# A helical minibinder against a bacterial DUF1491 family protein

The starting design is a 68-residue minibinder that lays two helices across a helix and neighbouring strands of its target, a bacterial DUF1491 family protein. All structures and outcomes here are computed predictions, and none comes from experiment.

Target: MRVTTDFWVSALLRRVFSAGGFAAIVKRGATEAGAVFVMSRNRLGETALYGPAPQTSYDSARPDERHFSPLNVGEDTAALEARLEKEKRFDPDIWVVEIEAGQTPVEELISIAKL

Starting binder: GDDDADDALFARNRELFFARMREMVAAKERGEPVSTSPLDFALRIARLYPLNEAEAEEFRSLFERLTQ

Co-folded model of the target and the binder:
């Protein structure tokens, strides 16, 4: 209940670095309640963008869990960056975190919605 | 103030980043295989966060040792 977005992001940073990857806050959002977008690169050089999963039970979700869905913008870095610029313009309170996951799959670092 | 709290989160990010780079350099100097794929990411961090003069010098030194 008291997990603010900045605390959640701080825990993600620690988790990624402990797994041997790298993470950086590309854009800071609202401290208490900002949506989080994650841009990732895997060991094959493939990039992906993840945004908050669409779910009707978001308000009833556990406060320390965030679920993500891939945003199907392809693997083109320019397309991912253009999508992020659009999201930042629409909601300046969002956070953007970039992850280089190393050998650990991104699915072990963030929770990805199955549906 | 509130700016100090914001600086603390970015300072934590930088601390973790430098610790990881130091680990990579140490592994390379022991002769262990080290992936250089994170170095493009490292350059992006250096441009996103203002580094003081000491931090910039350490980043330059670590980066040079990883790319030699």
């Amino acid at each position: 209940m008291r997990v603010t977005t900045d605390f959640w992001v701080s825990a993600l940073l620690r988790r990624v670095f402990s797994a041997g990857g790298f993470a950086a806050i590309v854009k800071r959002g609202a401290t208490e309640a900002g949506a989080v977008f994650v841009m990732s690169r895997n060991r094959l050089g493939e990039t992906a963008l993840y945004g908050p999963a669409p779910q009707t039970s978001y308000d009833s979700a556990r406060p320390d869990e965030r679920h993500f869905s891939p945003l199907n913008v392809g693997e083109d870095t320019a397309a991912l960056e253009a999508r992020l610029e659009k999201e930042k313009r629409f909601d300046p309170d969002i956070w953007v975190v970039e992850i280089e996951a190393g050998q650990t799959p991104v699915e072990e670092l963030i929770s990805i919605a199955k549906l | 103030g509130d700016d100090d709290a914001d600086d603390a989160l970015f300072a934590r990010n930088r601390e973790l980043f430098f610790a990881r780079m130091r680990e990579m350099v140490a592994a390379k100097e022991r002769g262990e295989p080290v992936s250089t794929s994170p170095l493009d990411f490292a350059l992006r961090i250096a441009r996103l966060y203002p580094l003081n003069e000491a931090e910039a010098e350490e980043f330059r030194s670590l980066f040079e040792r990883l790319t030699q």

Residues belong to the binder unless marked as the target's. On the first helix, Leu9 and Leu16 rest against the target's helix, while Asn13 hydrogen-bonds to the backbone of target Ala23 and Ile25. Phe17, Arg20, Met21 and Met24 gather around target Phe22, joined by Pro38 and Phe41 of the second helix. At the margins, Asp6 pairs with target Arg28, and Arg44 with target Glu81 and Glu98.

## Around target Phe22

If the binder is given Pro38Ala/Ile45Thr, it will likely bind the target better. Both second-helix positions keep their partners, Ala38 against target Phe22 and Thr45 against target Ala24, while Tyr49 loses a hydrogen bond to the backbone of target Ile25. These contacts do not explain the gain. Both changes are carried forward.

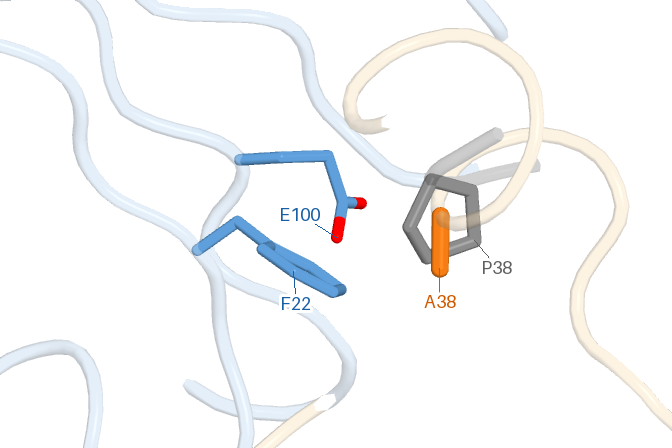
Pro38Ala beside target Phe22 and Glu100, with the old side chain gray, the new one orange and target residues blue. Each close-up shows one of several predicted models, with close polar atoms joined by dashes; the text goes by what most predictions agree on, which may be fewer bonds.

Under Arg20Gln/Tyr49Phe, predicted affinity goes down sharply. Arg20 lies against target Phe17 and Phe22 and bonds to the backbone of target Gly20, whereas Tyr49, in a loop, only grazes the target. The mutant cannot be placed reliably, so neither change can be singled out.

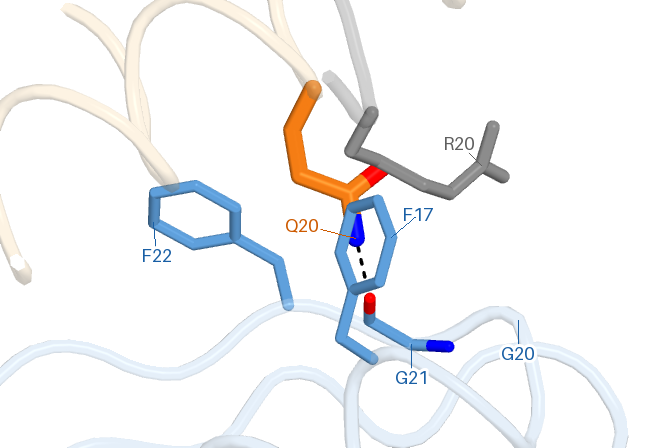
Arg20Gln with target Phe17, Gly20, Gly21 and Phe22.

Asp6Asn/Met21Arg likely makes a far poorer binder than the best design so far. It removes the charge that pairs with target Arg28 and puts a new one where methionine meets target Phe22. Either could be costly, but there is no dependable structure to consult.

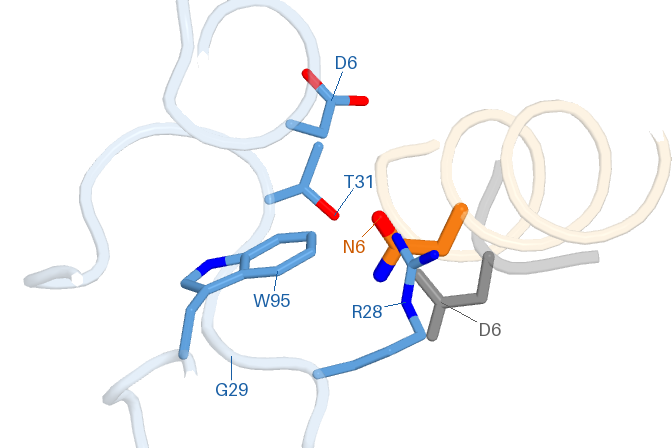
Asp6Asn, laid onto the earlier design's pose, near target Arg28, Gly29 and Trp95.

## The target's helix and adjoining strand

Adding Leu9Ile/Ala38Leu/Thr45Met should leave binding about the same. Ile9 keeps target Ile25 and Trp95 but lets go of target Asp6 and Ser10. The larger Leu38 additionally reaches target Gly21 and Glu100, Met45 adds target Phe17 and Ala23, and Tyr49 regains its hydrogen bond. Gains and losses may cancel, and the changes are not kept.

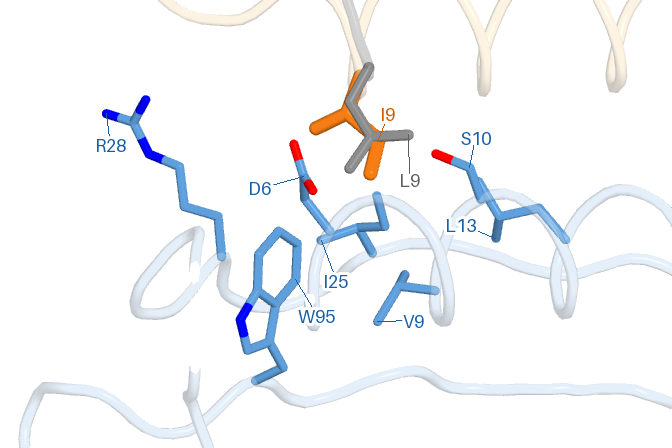
Leu9Ile among target Asp6, Ser10, Ile25 and Trp95.

Binding with Leu9Tyr/Leu16Gln is predicted to worsen greatly. Leu9 fits against target Ile25 and Trp95, and Leu16 covers target Leu13, Arg14 and Phe17. No convincing complex emerges, perhaps because this largely nonpolar surface accommodates a bulky phenol or a polar amide poorly.

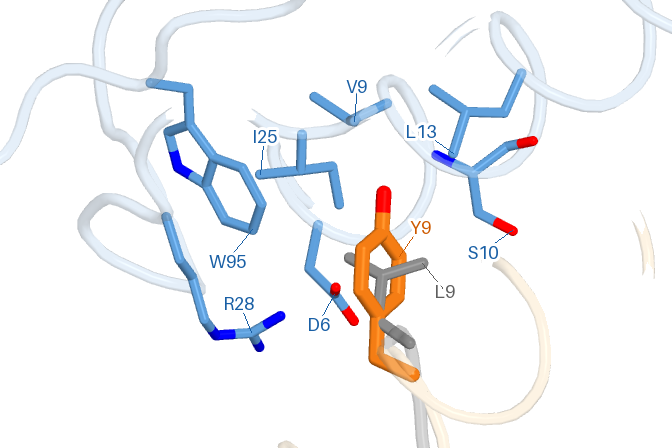
Leu9Tyr among target Ser10, Leu13, Ile25 and Trp95.

Given Asp6Gln/Asn13Phe/Phe41His, the binder will likely bind far worse. Glutamine cannot form the salt bridge to target Arg28, and phenylalanine cannot replace the side-chain hydrogen bonds of Asn13. Histidine offers a smaller, more polar ring where Phe41 spans target Phe22 to Ala24 and Glu98 to Glu100. With the mutant's position uncertain, all remain possible causes.

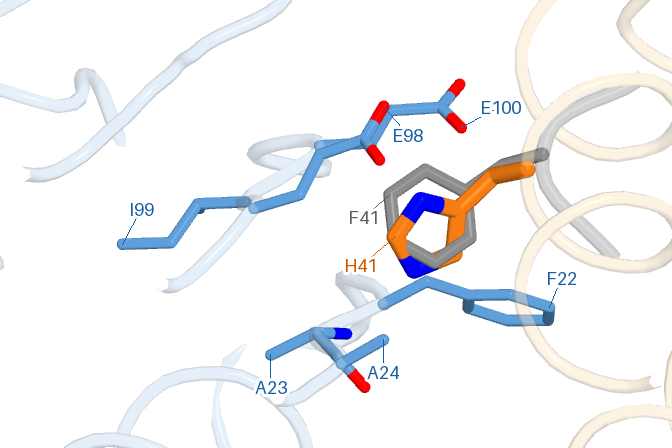
Phe41His over target Phe22 to Ala24 and Glu98 to Glu100.

## The loop at target Gly20 and the helix before it

Under Ala11Arg/Arg20Gln/Ala42Ile, computed affinity goes up. Gln20 keeps the packing of the arginine but trades its hydrogen bond to target Gly20 for bonds to the backbone of target Phe17 and Gly21, a natural role for an amide. Ile42 meets target Phe22, as alanine does, and position 11 makes no lasting contact either way. All three changes are carried forward. Since Arg20Gln also appears in a much poorer mutant, its value may depend on its companions.

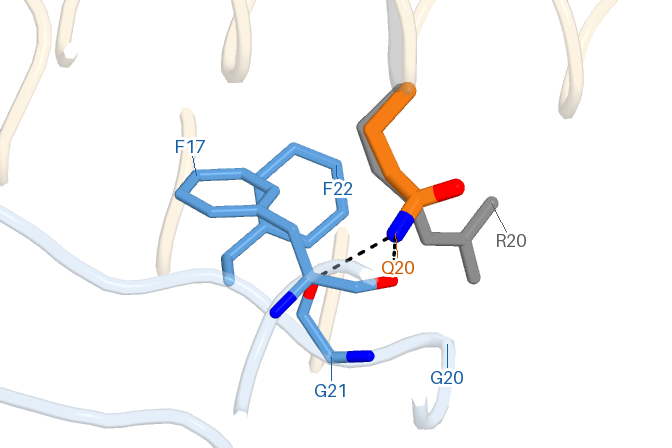
Arg20Gln beside target Phe17, Gly20, Gly21 and Phe22.

Arg12Gln/Tyr49His likely gives a much poorer binder than the best design so far. Locally, Gln12 looks attractive: it still bonds to target Ser10 and replaces a like-charge encounter with target Arg14 by a hydrogen bond. However, His49 has no stable contact, and Gln20 loses its bonds to the target backbone. Those losses may outweigh the local relief.

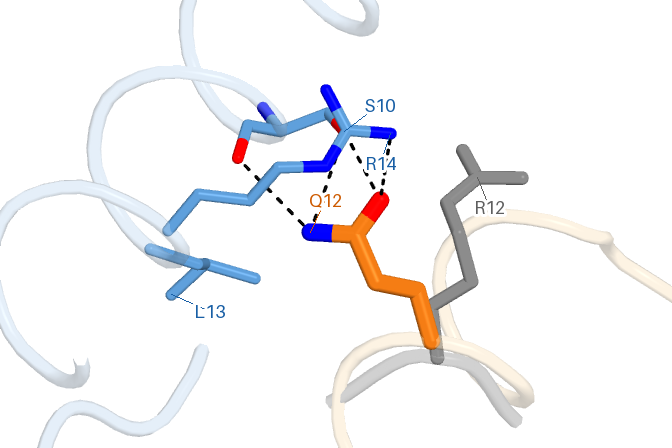
Arg12Gln with target Ser10, Leu13 and Arg14.

Adding Arg12Glu/Asn13Ala should make little difference to binding. Glu12 forms a salt bridge with target Arg14, while Ala13 gives up the hydrogen bonds to target Ala23 and Ile25 and only brushes target Leu13. A useful charge reversal plausibly offsets a lost anchor. The mutant is set aside.

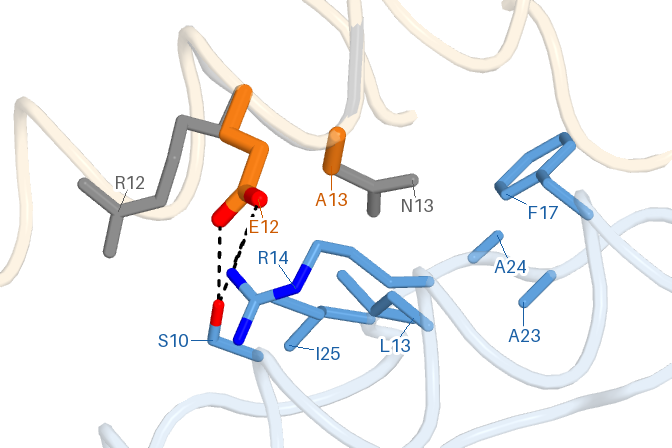
Arg12Glu/Asn13Ala with target Ser10, Leu13, Arg14, Ala23 and Ile25.

## The strand surface, from target Arg28 to Phe22

Modelled binding with Asp6Asn/Ile42Ala worsens markedly. Asn6 retains a hydrogen bond to target Arg28 but no salt bridge. Ala42 falls short of target Phe22, and the binder's Phe17 loses contact with the target's Phe17. Weaker charge pairing and looser packing may both contribute.

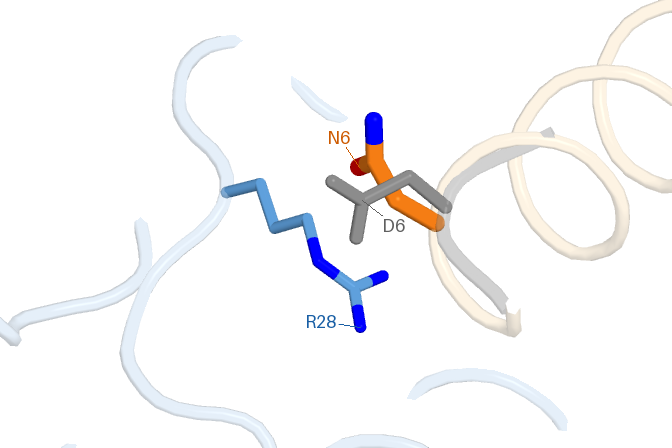
Asp6Asn beside target Arg28.

If the binder is given Asn13Ser/Phe41Trp, it will likely bind much worse. Serine may be too short for the backbone bonds of Asn13, and tryptophan too large for the seat of Phe41 across the strands. No trustworthy arrangement is available to test either idea.

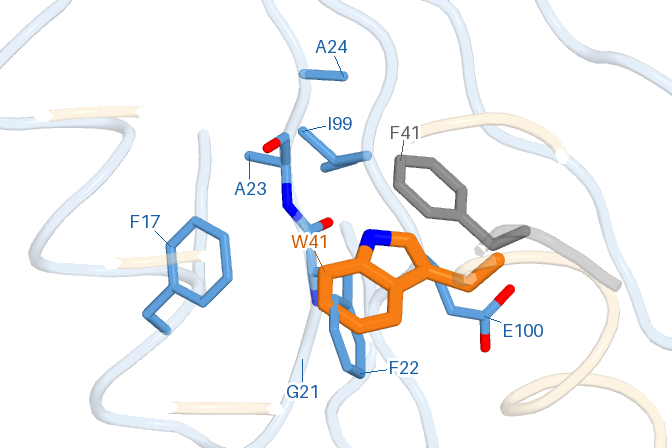
Phe41Trp, laid onto the earlier design's pose, near target Phe22, Ala24, Ile99 and Glu100.

Under Gln20Arg/Met24Arg/Phe41Tyr, expected affinity falls steeply, and the mutant finds no well-defined placement. All three original side chains touch target Phe22. Surrounding that ring with two added positive charges and a hydroxyl probably carries a desolvation cost, although earlier designs accommodate Arg20.

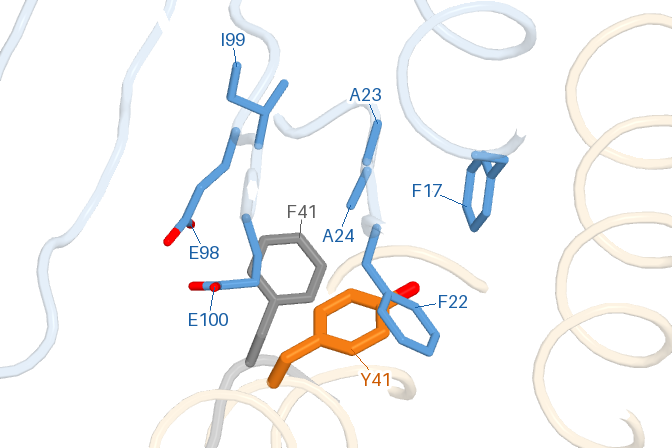
Phe41Tyr, laid onto the earlier design's pose, near target Phe22, Ala24, Glu98 and Glu100.

## The aromatic patch and its borders

Leu16Gln/Phe17Met likely yields a far poorer binder than the best design so far. Both original residues lie against target Phe17, and the binder's Phe17 also meets target Phe22. The bound geometry is unresolved, but an amide and a flexible thioether may cover these rings less well.

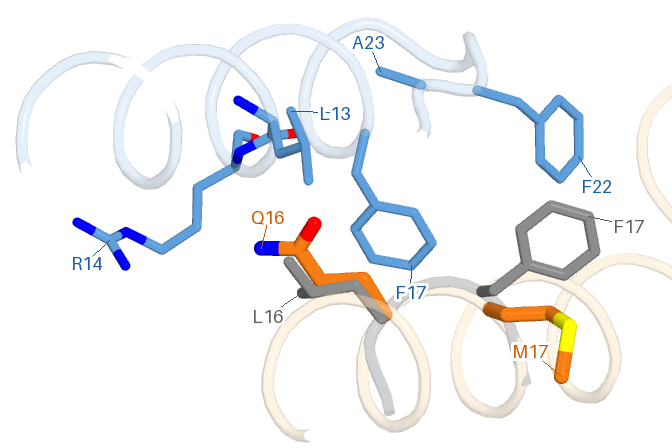
Leu16Gln/Phe17Met with target Leu13, Arg14, Phe17 and Phe22.

Adding Asp6Lys/Arg44Tyr/Leu48Tyr should make binding much weaker. Lysine would face target Arg28 with a like charge, Tyr44 cannot keep the salt bridge to target Glu98, and Tyr48 enlarges the residue resting on target Val26. Lost charge pairing is a reasonable inference, though no reliable complex confirms it.

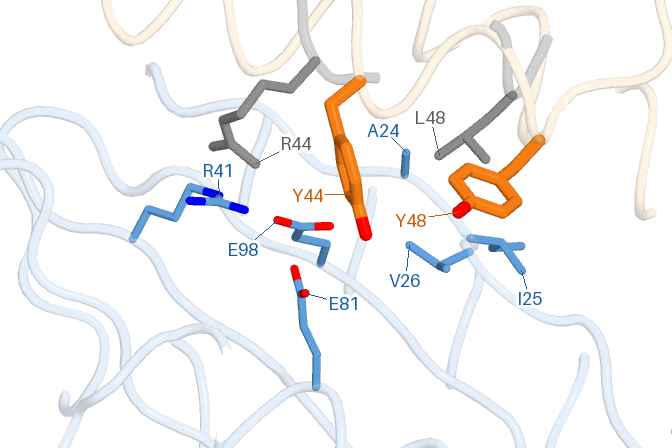
Arg44Tyr/Leu48Tyr with target Val26, Arg41, Glu81 and Glu98.

Binding with Gln20Ser/Leu48Tyr is predicted to worsen. Ser20 still touches target Phe17 and Phe22 but lacks the backbone bonds of glutamine, and Met21 slips off target Phe22. Tyr48 keeps the contact with target Val26, which points toward the shorter serine without isolating it.

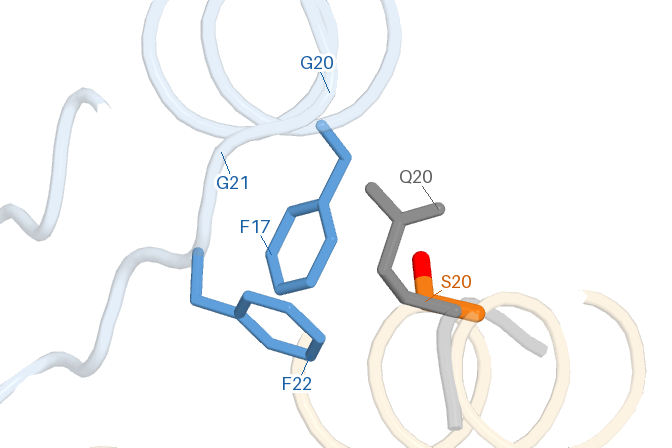
Gln20Ser with target Phe17, Gly20, Gly21 and Phe22.

Given Gln20Ile/Phe41Trp/Tyr49Phe, the binder will likely bind far worse. An isoleucine side chain cannot hydrogen-bond to the target backbone, and tryptophan may again crowd the strands, while Tyr49 has little contact to lose. The mutant's placement is too uncertain to say more.

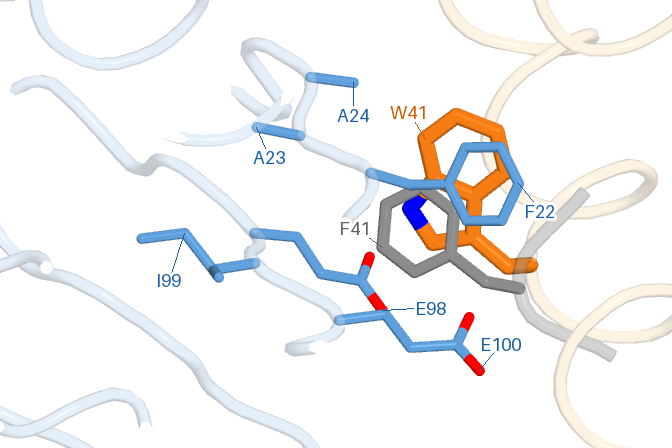
Phe41Trp over target Phe22 to Ala24 and Glu98 to Glu100.

## Beside target Arg28 and Arg14

Under Asp6Phe/Phe17Ala/Ile42Leu, predicted affinity drops heavily, with no credible bound structure. The changes remove an acidic partner of target Arg28, delete a ring touching target Phe17 and Phe22, and reshape another contact with target Phe22. Any of them could contribute.

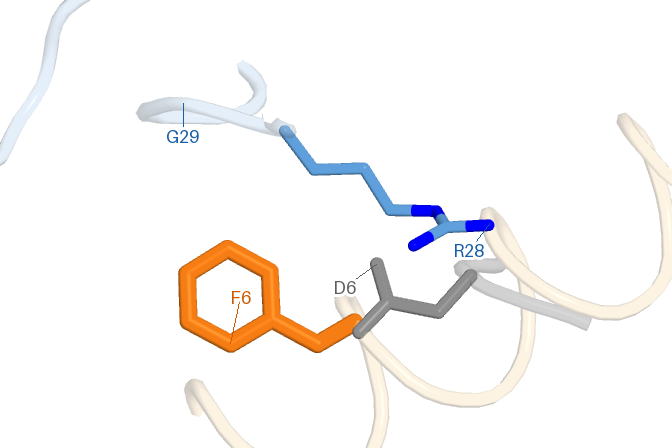
Asp6Phe beside target Arg28 and Gly29.

Arg12Glu/Tyr49Phe likely makes a better binder than the best design so far. Glu12 keeps the hydrogen bond to target Ser10 and turns repulsion from target Arg14 into a salt bridge, this time with Asn13 intact. Phe49 merely skims target Ala24, so the charge reversal is the likelier cause, though it is never tested alone. Both changes are kept.

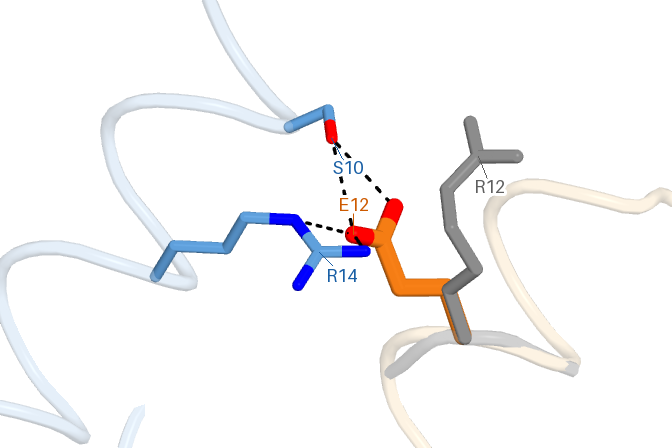
Arg12Glu with target Ser10 and Arg14.

## The whole interface

The best design overall carries Ala11Arg/Arg12Glu/Arg20Gln/Pro38Ala/Ala42Ile/Ile45Thr/Tyr49Phe. Its interface is modelled with confidence, and it is predicted to bind far better than the start. It includes Arg20Gln/Tyr49Phe, a pair that fares very poorly in an earlier background, so an outcome need not transfer between designs.

Final binder: GDDDADDALFRENRELFFAQMREMVAAKERGEPVSTSALDFILRTARLFPLNEAEAEEFRSLFERLTQ

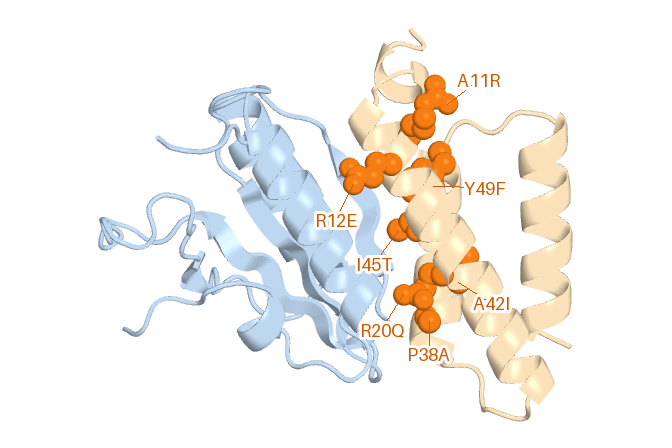
The final complex, with the target pale blue, the binder pale orange and side chains that differ from the start as orange spheres.

The predictions favor a nonpolar centre: leucines at 9 and 16 along the target's helix, phenylalanines at 17 and 41, and Met21, Met24 and Ile42 around target Phe22. They favor amides at 13 and 20 that reach the target backbone. At the rim they favor complementary charges, with Glu12 facing target Arg14, Arg44 facing target Glu98, and an aspartate near target Arg28, a role that passes from Asp6 to Asp7 in the final model. Positions 38 and 45 appear more tolerant of size.

Because every mutant combines changes, individual cautions remain inferences. The predictions lean against adding charge or polarity to the nonpolar centre, replacing Phe41 even with another aromatic residue, shortening the amides, and removing the negative charge at position 6.